# A minibinder against a UPF0033 domain-containing protein

The starting design is a 93-residue minibinder that rests a helix and a strand against its target, a UPF0033 domain-containing protein. Every structure and binding effect described here is predicted by computation, not measured.

Target sequence: MSDFKVAPDGLEVAAVLDAKGLSCPMPLLRTKKEIGKLKSGEILQVDGTDPGSRNDIPGWCERAGHEYLGEKEESGYISFFIKKG

Starting binder: SFITVVMMRVKKISENEYHIYFYDKKGKFKAILRYKNGRFHVDVVPLYGHHDLKRYRRAMRRNFGKKTKEEIEELAEYMKNSDEPLRVTYPVQ

Co-folded model of the target and the binder:
Amino acid sequence: MSDFKVAPDGLEVAAVLDAKGLSCPMPLLRTKKEIGKLKSGEILQVDGTDPGSRNDIPGWCERAGHEYLGEKEESGYISFFIKKG
Amino acid sequence: SFITVVMMRVKKISENEYHIYFYDKKGKFKAILRYKNGRFHVDVVPLYGHHDLKRYRRAMRRNFGKKTKEEIEELAEYMKNSDEPLRVTYPVQ
Repeated sequence: MSDFKVAPDGLEVAAVLDAKGLSCPMPLLRTKKEIGKLKSGEILQVDGTDPGSRNDIPGWCERAGHEYLGEKEESGYISFFIKKG
Repeated sequence: SFITVVMMRVKKISENEYHIYFYDKKGKFKAILRYKNGRFHVDVVPLYGHHDLKRYRRAMRRNFGKKTKEEIEELAEYMKNSDEPLRVTYPVQ
């Protein structure tokens, strides 16, 4: 848990979900809804402040068949990047 | 530190009370959420196993005490329609 996957620079995202201020499981529920609107291969960016999401989002991606591209630390939040499978 | 649990289901008892059922490697427990005076008051009840109730209660209060009624209703509706339990990680202070 101390080593987090870092997303590549320059990703072209299809949508951004603002989940800042939400705590588990709300970021994950909203992520599932938003990724359902995307086409296979499109990338969702999820911005959140919930530290549990650093574990929950990658785990869910694996179980759901999506590609977790990694995260980027920002000022006061973390961006998570998910490629729809 | 963190706890990681599986959320099994959300049961709406009344307009102002919800029970959320969890399990992990130590057993099963539920969080009782009672909405009063604009916020949720949260307790943890062991169902089976050997949990550190102070630690789990602290985690559940931290996470659910600040949730809105709308968020808990959204969660309840999701869990009612989903066959997939949620694996969730909560910080413990």

The binder's second helix lies along target Met26, Leu29, Arg30 and Lys32. Its fifth strand hydrogen-bonds to target Asn55 and Asp56, and nonpolar side chains from both elements gather around target Pro25. Each round mutates the parent sequence, the best binder so far.

## The helix and strand around target Pro25

Round 1 makes E74D and L75I, and predicted affinity holds about level, so the parent stays. The shorter binder Asp74 loses the salt bridge to target Arg30, while binder Ile75 keeps target Pro25 and trades Leu29 for Met26. That bridge appears dispensable here.

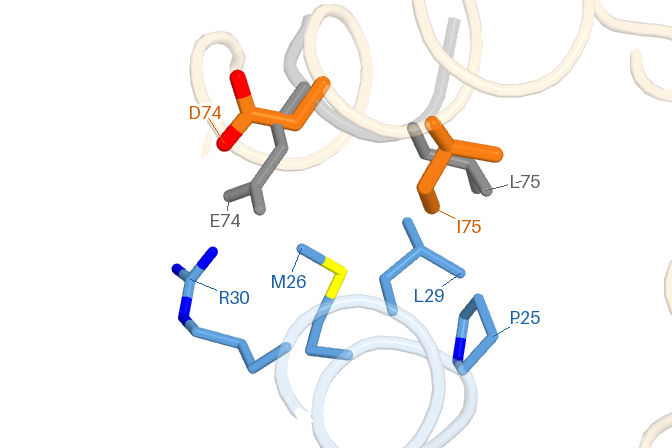
L75I and E74D (old side chains gray, new orange) beside target Pro25, Met26, Leu29 and Arg30 (blue). These views use one predicted model apiece and draw its polar contacts as dashes; the text goes by what most predictions agree on, which may be fewer bonds.

Round 2 combines E71I, E84D, V88T and Y90G, and ranks far worse. In the parent, these positions meet target Met26, Lys32, Pro25 and Cys24, respectively. The mutant has no reliable placement, so reduced nonpolar cover over the last two is only a possible cause.

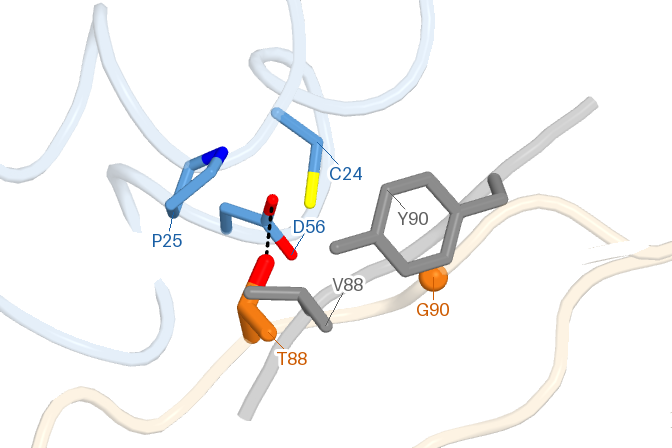
V88T and Y90G near target Cys24, Pro25 and Asp56.

With E74D, L86M, T89A and P91I in round 3, predicted affinity falls sharply. Alanine lacks the hydroxyl of binder Thr89, which hydrogen-bonds to target Asn55 and Asp56. This may matter, but the modelled complex is too uncertain to single out any mutation.

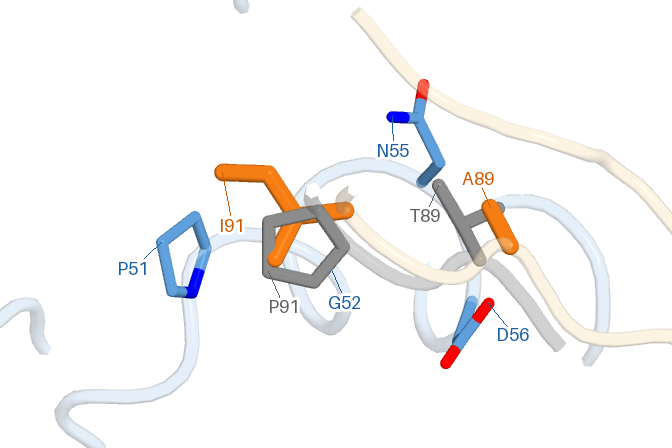
T89A and P91I beside target Pro51, Gly52, Asn55 and Asp56.

In round 4, E74S and L86A are predicted to diminish binding greatly. Both shorten contacting side chains: binder Glu74 reaches target Met26 and Arg30, and binder Leu86 rests on target Pro25. No dependable arrangement emerges to show what replaces these contacts.

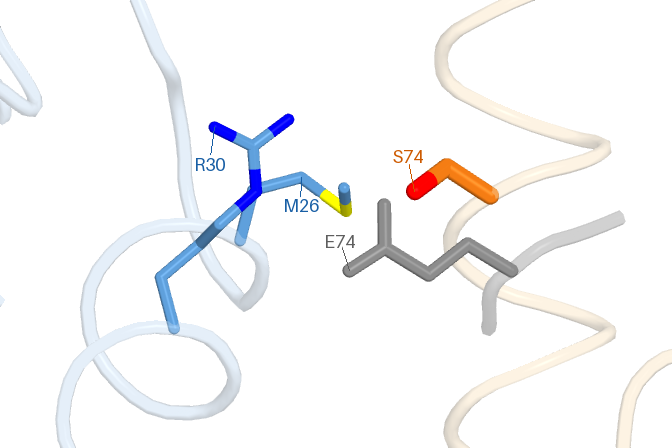
E74S opposite target Met26 and Arg30.

Round 5, E71L with L86E, ranks much worse. Leucine could suit target Met26, which binder Glu71 touches, but glutamate at binder position 86 brings charge toward the nonpolar ring of target Pro25. With the docking unresolved, that mismatch remains an inference.

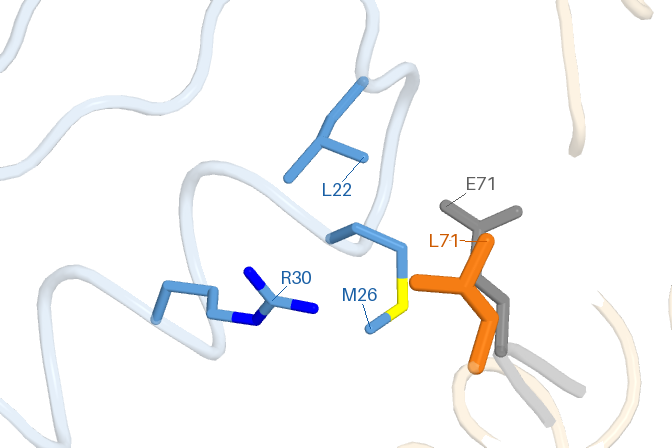
E71L among target Leu22, Met26 and Arg30.

Round 6 introduces L75R, S82T, L86A and P91G, and predicted affinity falls steeply. Of two binder leucines on target Pro25, one becomes charged and the other shrinks. This plausibly disrupts the nonpolar cluster, although again no trustworthy complex results.

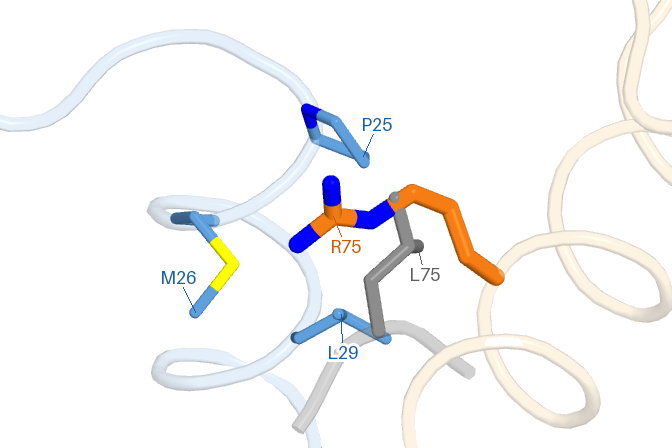
L75R near target Pro25, Met26 and Leu29.

In round 7, K80A and V88L are predicted to boost binding, and both enter the parent sequence. Binder Val88 touches target Pro25; the longer leucine also reaches target Cys24. Binder position 80 has no lasting target contact either way, so fuller packing at 88 is the likelier explanation, though the two are not tested separately.

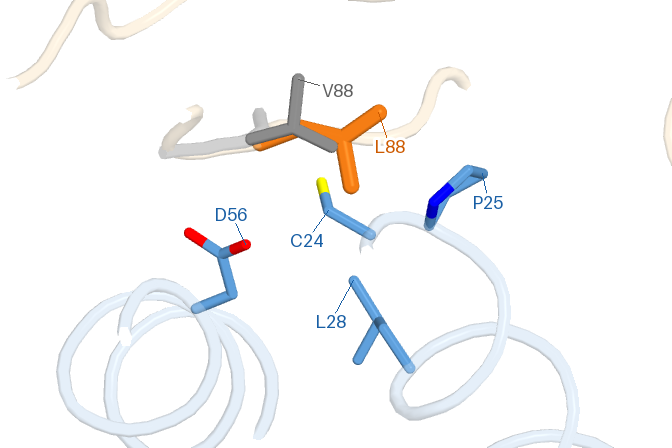
V88L among target Cys24, Pro25, Leu28 and Asp56.

## The polar rim, from target Ser23 to Arg63

Round 8 brings F64K, E84Q, R87Q and Y90D, and ranks far worse. Charges replace binder rings lying on target Pro25 and Cys24. Binder Glu84, which pairs with target Lys32 and hydrogen-bonds to Trp60, loses its charge. Any of these could outweigh easing the repulsion between binder Arg87 and target Arg63, but the mutant cannot be placed reliably.

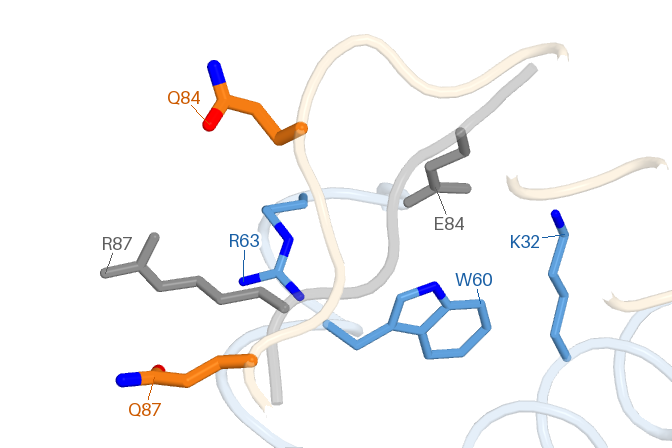
R87Q and E84Q with target Lys32, Trp60 and Arg63.

After N63W and Y78M in round 9, predicted affinity falls a long way. Binder Asn63 hydrogen-bonds to target Ser23 and the Cys24 backbone, whereas tryptophan only grazes Ser23. Binder Tyr78 spans target Leu29, Lys32 and Lys33 and hydrogen-bonds to Lys32; methionine retains only Leu29. Binder Phe2 and Glu74 also lose contacts, suggesting that the disturbance spreads.

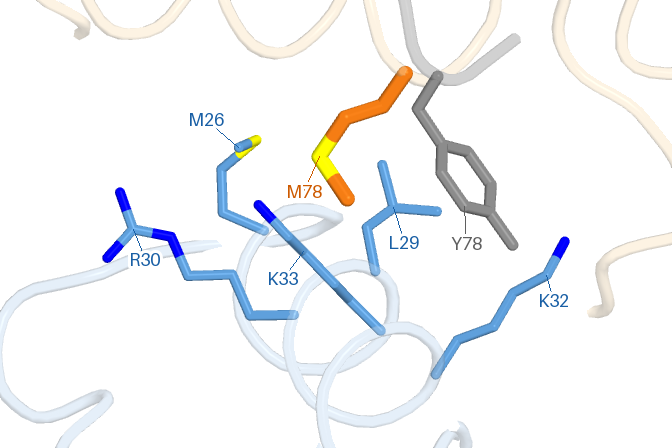
Y78M facing target Leu29, Lys32 and Lys33.

Round 10 pairs N63T with E74M and ranks much worse. Binder Thr63 makes neither of asparagine's hydrogen bonds. Binder Met74 keeps target Met26 but gives up Leu29 and the salt bridges to Arg30 and Lys33. Lost polar pairing at either site could be responsible.

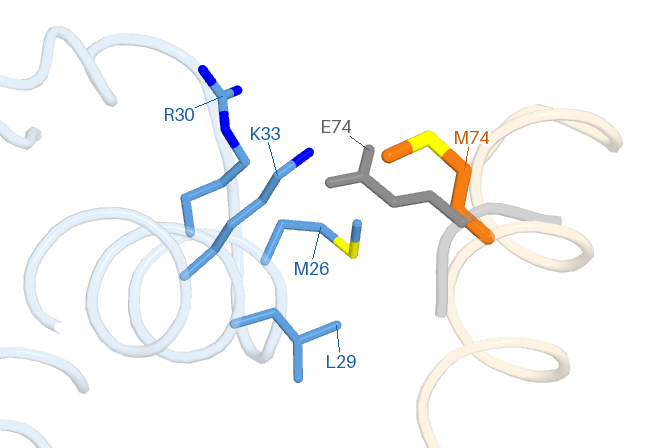
E74M alongside target Met26, Leu29, Arg30 and Lys33.

Round 11 makes Y35L, G65S, K67M and R87E; predicted affinity rises, and all four are carried forward. Binder Arg87 sits against target Arg63, and glutamate turns this meeting of like charges into a salt bridge, a plausible source of the gain. Binder Met67 stays on target Met26 but drops lysine's hydrogen bonds to Ser23 and Cys24. Binder Asn63 also loses its bond to target Ser23, while binder positions 35 and 65 make no consistent target contact.

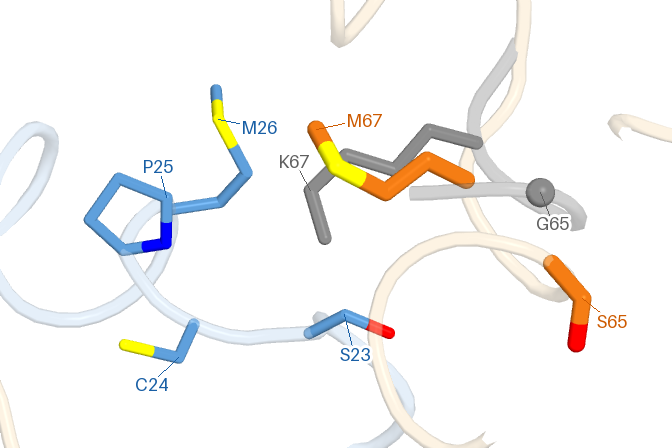
K67M and G65S near target Ser23, Cys24, Pro25 and Met26.

In round 12, E87A and Y90H are predicted to diminish binding severely. Binder Ala87 no longer reaches target Arg63, and binder His90 does not hold tyrosine's contact with target Cys24. Neighbouring contacts with target Pro25 and Pro51 also disappear, as though the strand has loosened.

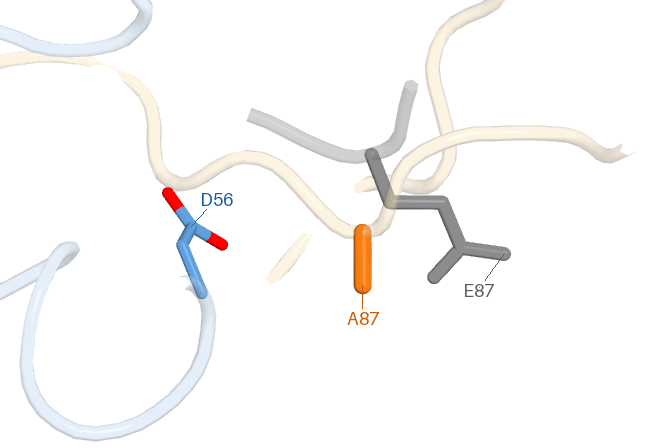
E87A near target Asp56, with the old binder superimposed on the new pose.

Round 13, G49H with E87Y, ranks better and becomes the parent sequence. Binder Tyr87 lies against target Arg63 without a salt bridge, and binder Leu86 gains contact with target Lys32. Aromatic rings can associate favorably with arginine, so opposite charge may be unnecessary here. Binder position 49 has no regular target partner before or after, but its contribution cannot be excluded.

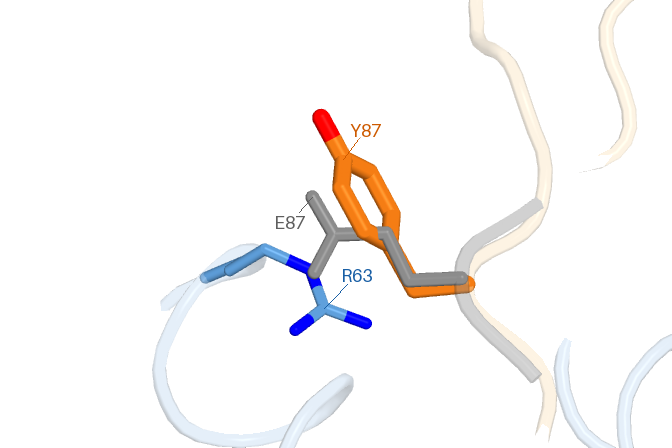
E87Y beside target Arg63.

## The nonpolar centre at target Cys24 and Pro25

With F2L and L88F in round 14, predicted affinity falls heavily. Binder Leu2 loses phenylalanine's contact with target Pro51. Binder Phe88 still meets target Cys24 and Pro25, yet its neighbour Thr89 parts from target Gly52 and Asn55. The larger ring may displace the strand, or the loss at binder position 2 may dominate.

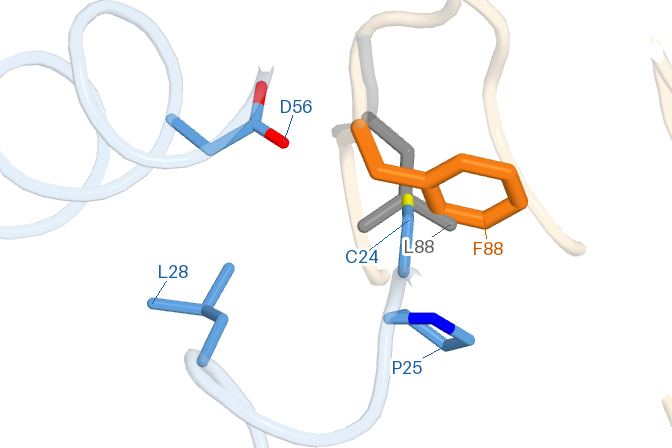
L88F amid target Cys24, Pro25, Leu28 and Asp56.

Round 15 combines L75F, E84Y, Y87R and L88G, and ranks far worse. The binder shifts on the target: its position 75 leaves target Leu29, position 84 loses the bridge to target Lys32, and position 87 leaves target Arg63. Binder Gly88, lacking a side chain, merely brushes target Cys24. New contacts from binder Tyr78 to target Leu28 and Trp60 apparently do not compensate.

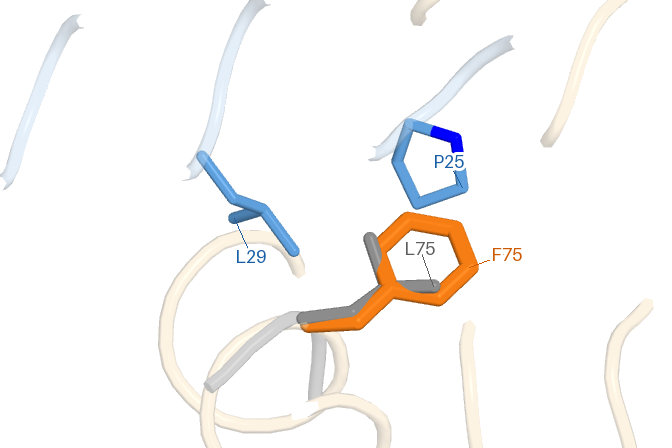
L75F near target Pro25 and Leu29, with the old binder superimposed on the new pose.

In round 16, L86M and Y90L leave predicted affinity essentially unchanged, and the parent is retained. Binder Met86 exchanges target Pro25 and Lys32 for Leu28 and Leu29, while binder Leu90 preserves the contact with target Cys24. Gains and losses elsewhere may offset each other. Both sites seem to accept another sizeable nonpolar residue.

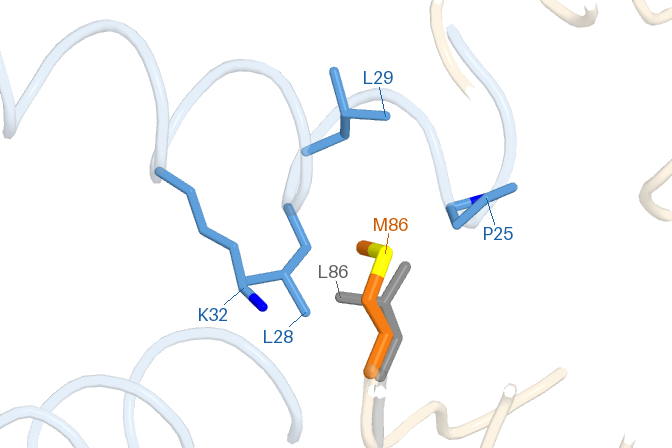
L86M among target Pro25, Leu28, Leu29 and Lys32.

## The interface as a whole

The best design comes from round 13 and ranks far better than the start. It carries Y35L, G49H, G65S, K67M, K80A, R87Y and V88L, and its interface is predicted with confidence.

Final binder: SFITVVMMRVKKISENEYHIYFYDKKGKFKAILRLKNGRFHVDVVPLYHHHDLKRYRRAMRRNFSKMTKEEIEELAEYMANSDEPLYLTYPVQ

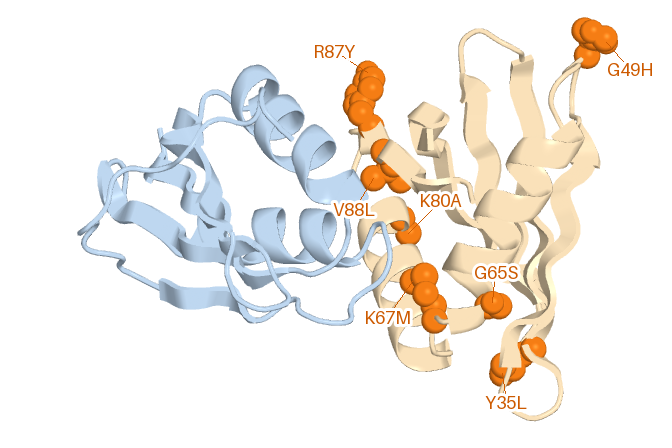
The final complex, with the target pale blue, the binder pale orange and side chains that differ from the start as orange spheres.

The predictions favor close nonpolar cover over target Cys24 and Pro25, supplied by binder Met7, Leu75, Leu86, Leu88 and Tyr90. Leucine appears the best fit tried at 88, while isoleucine at 75, methionine at 86 and leucine at 90 seem tolerated.

Around this centre, the favored designs keep binder Asn63 by the target Cys24 backbone, binder Thr89 bonded to target Asn55 and Asp56, and binder Phe2 on target Pro51. Binder Glu74, Tyr78 and Glu84 complement the basic target helix bearing Arg30, Lys32 and Lys33. Opposite target Arg63, tyrosine or glutamate at binder position 87 accompanies better rankings.

Designs rank poorly when they put charged or very small side chains in the nonpolar centre, or replace binder Asn63 or Thr89. Because every round changes several residues, these preferences are inferences from combinations.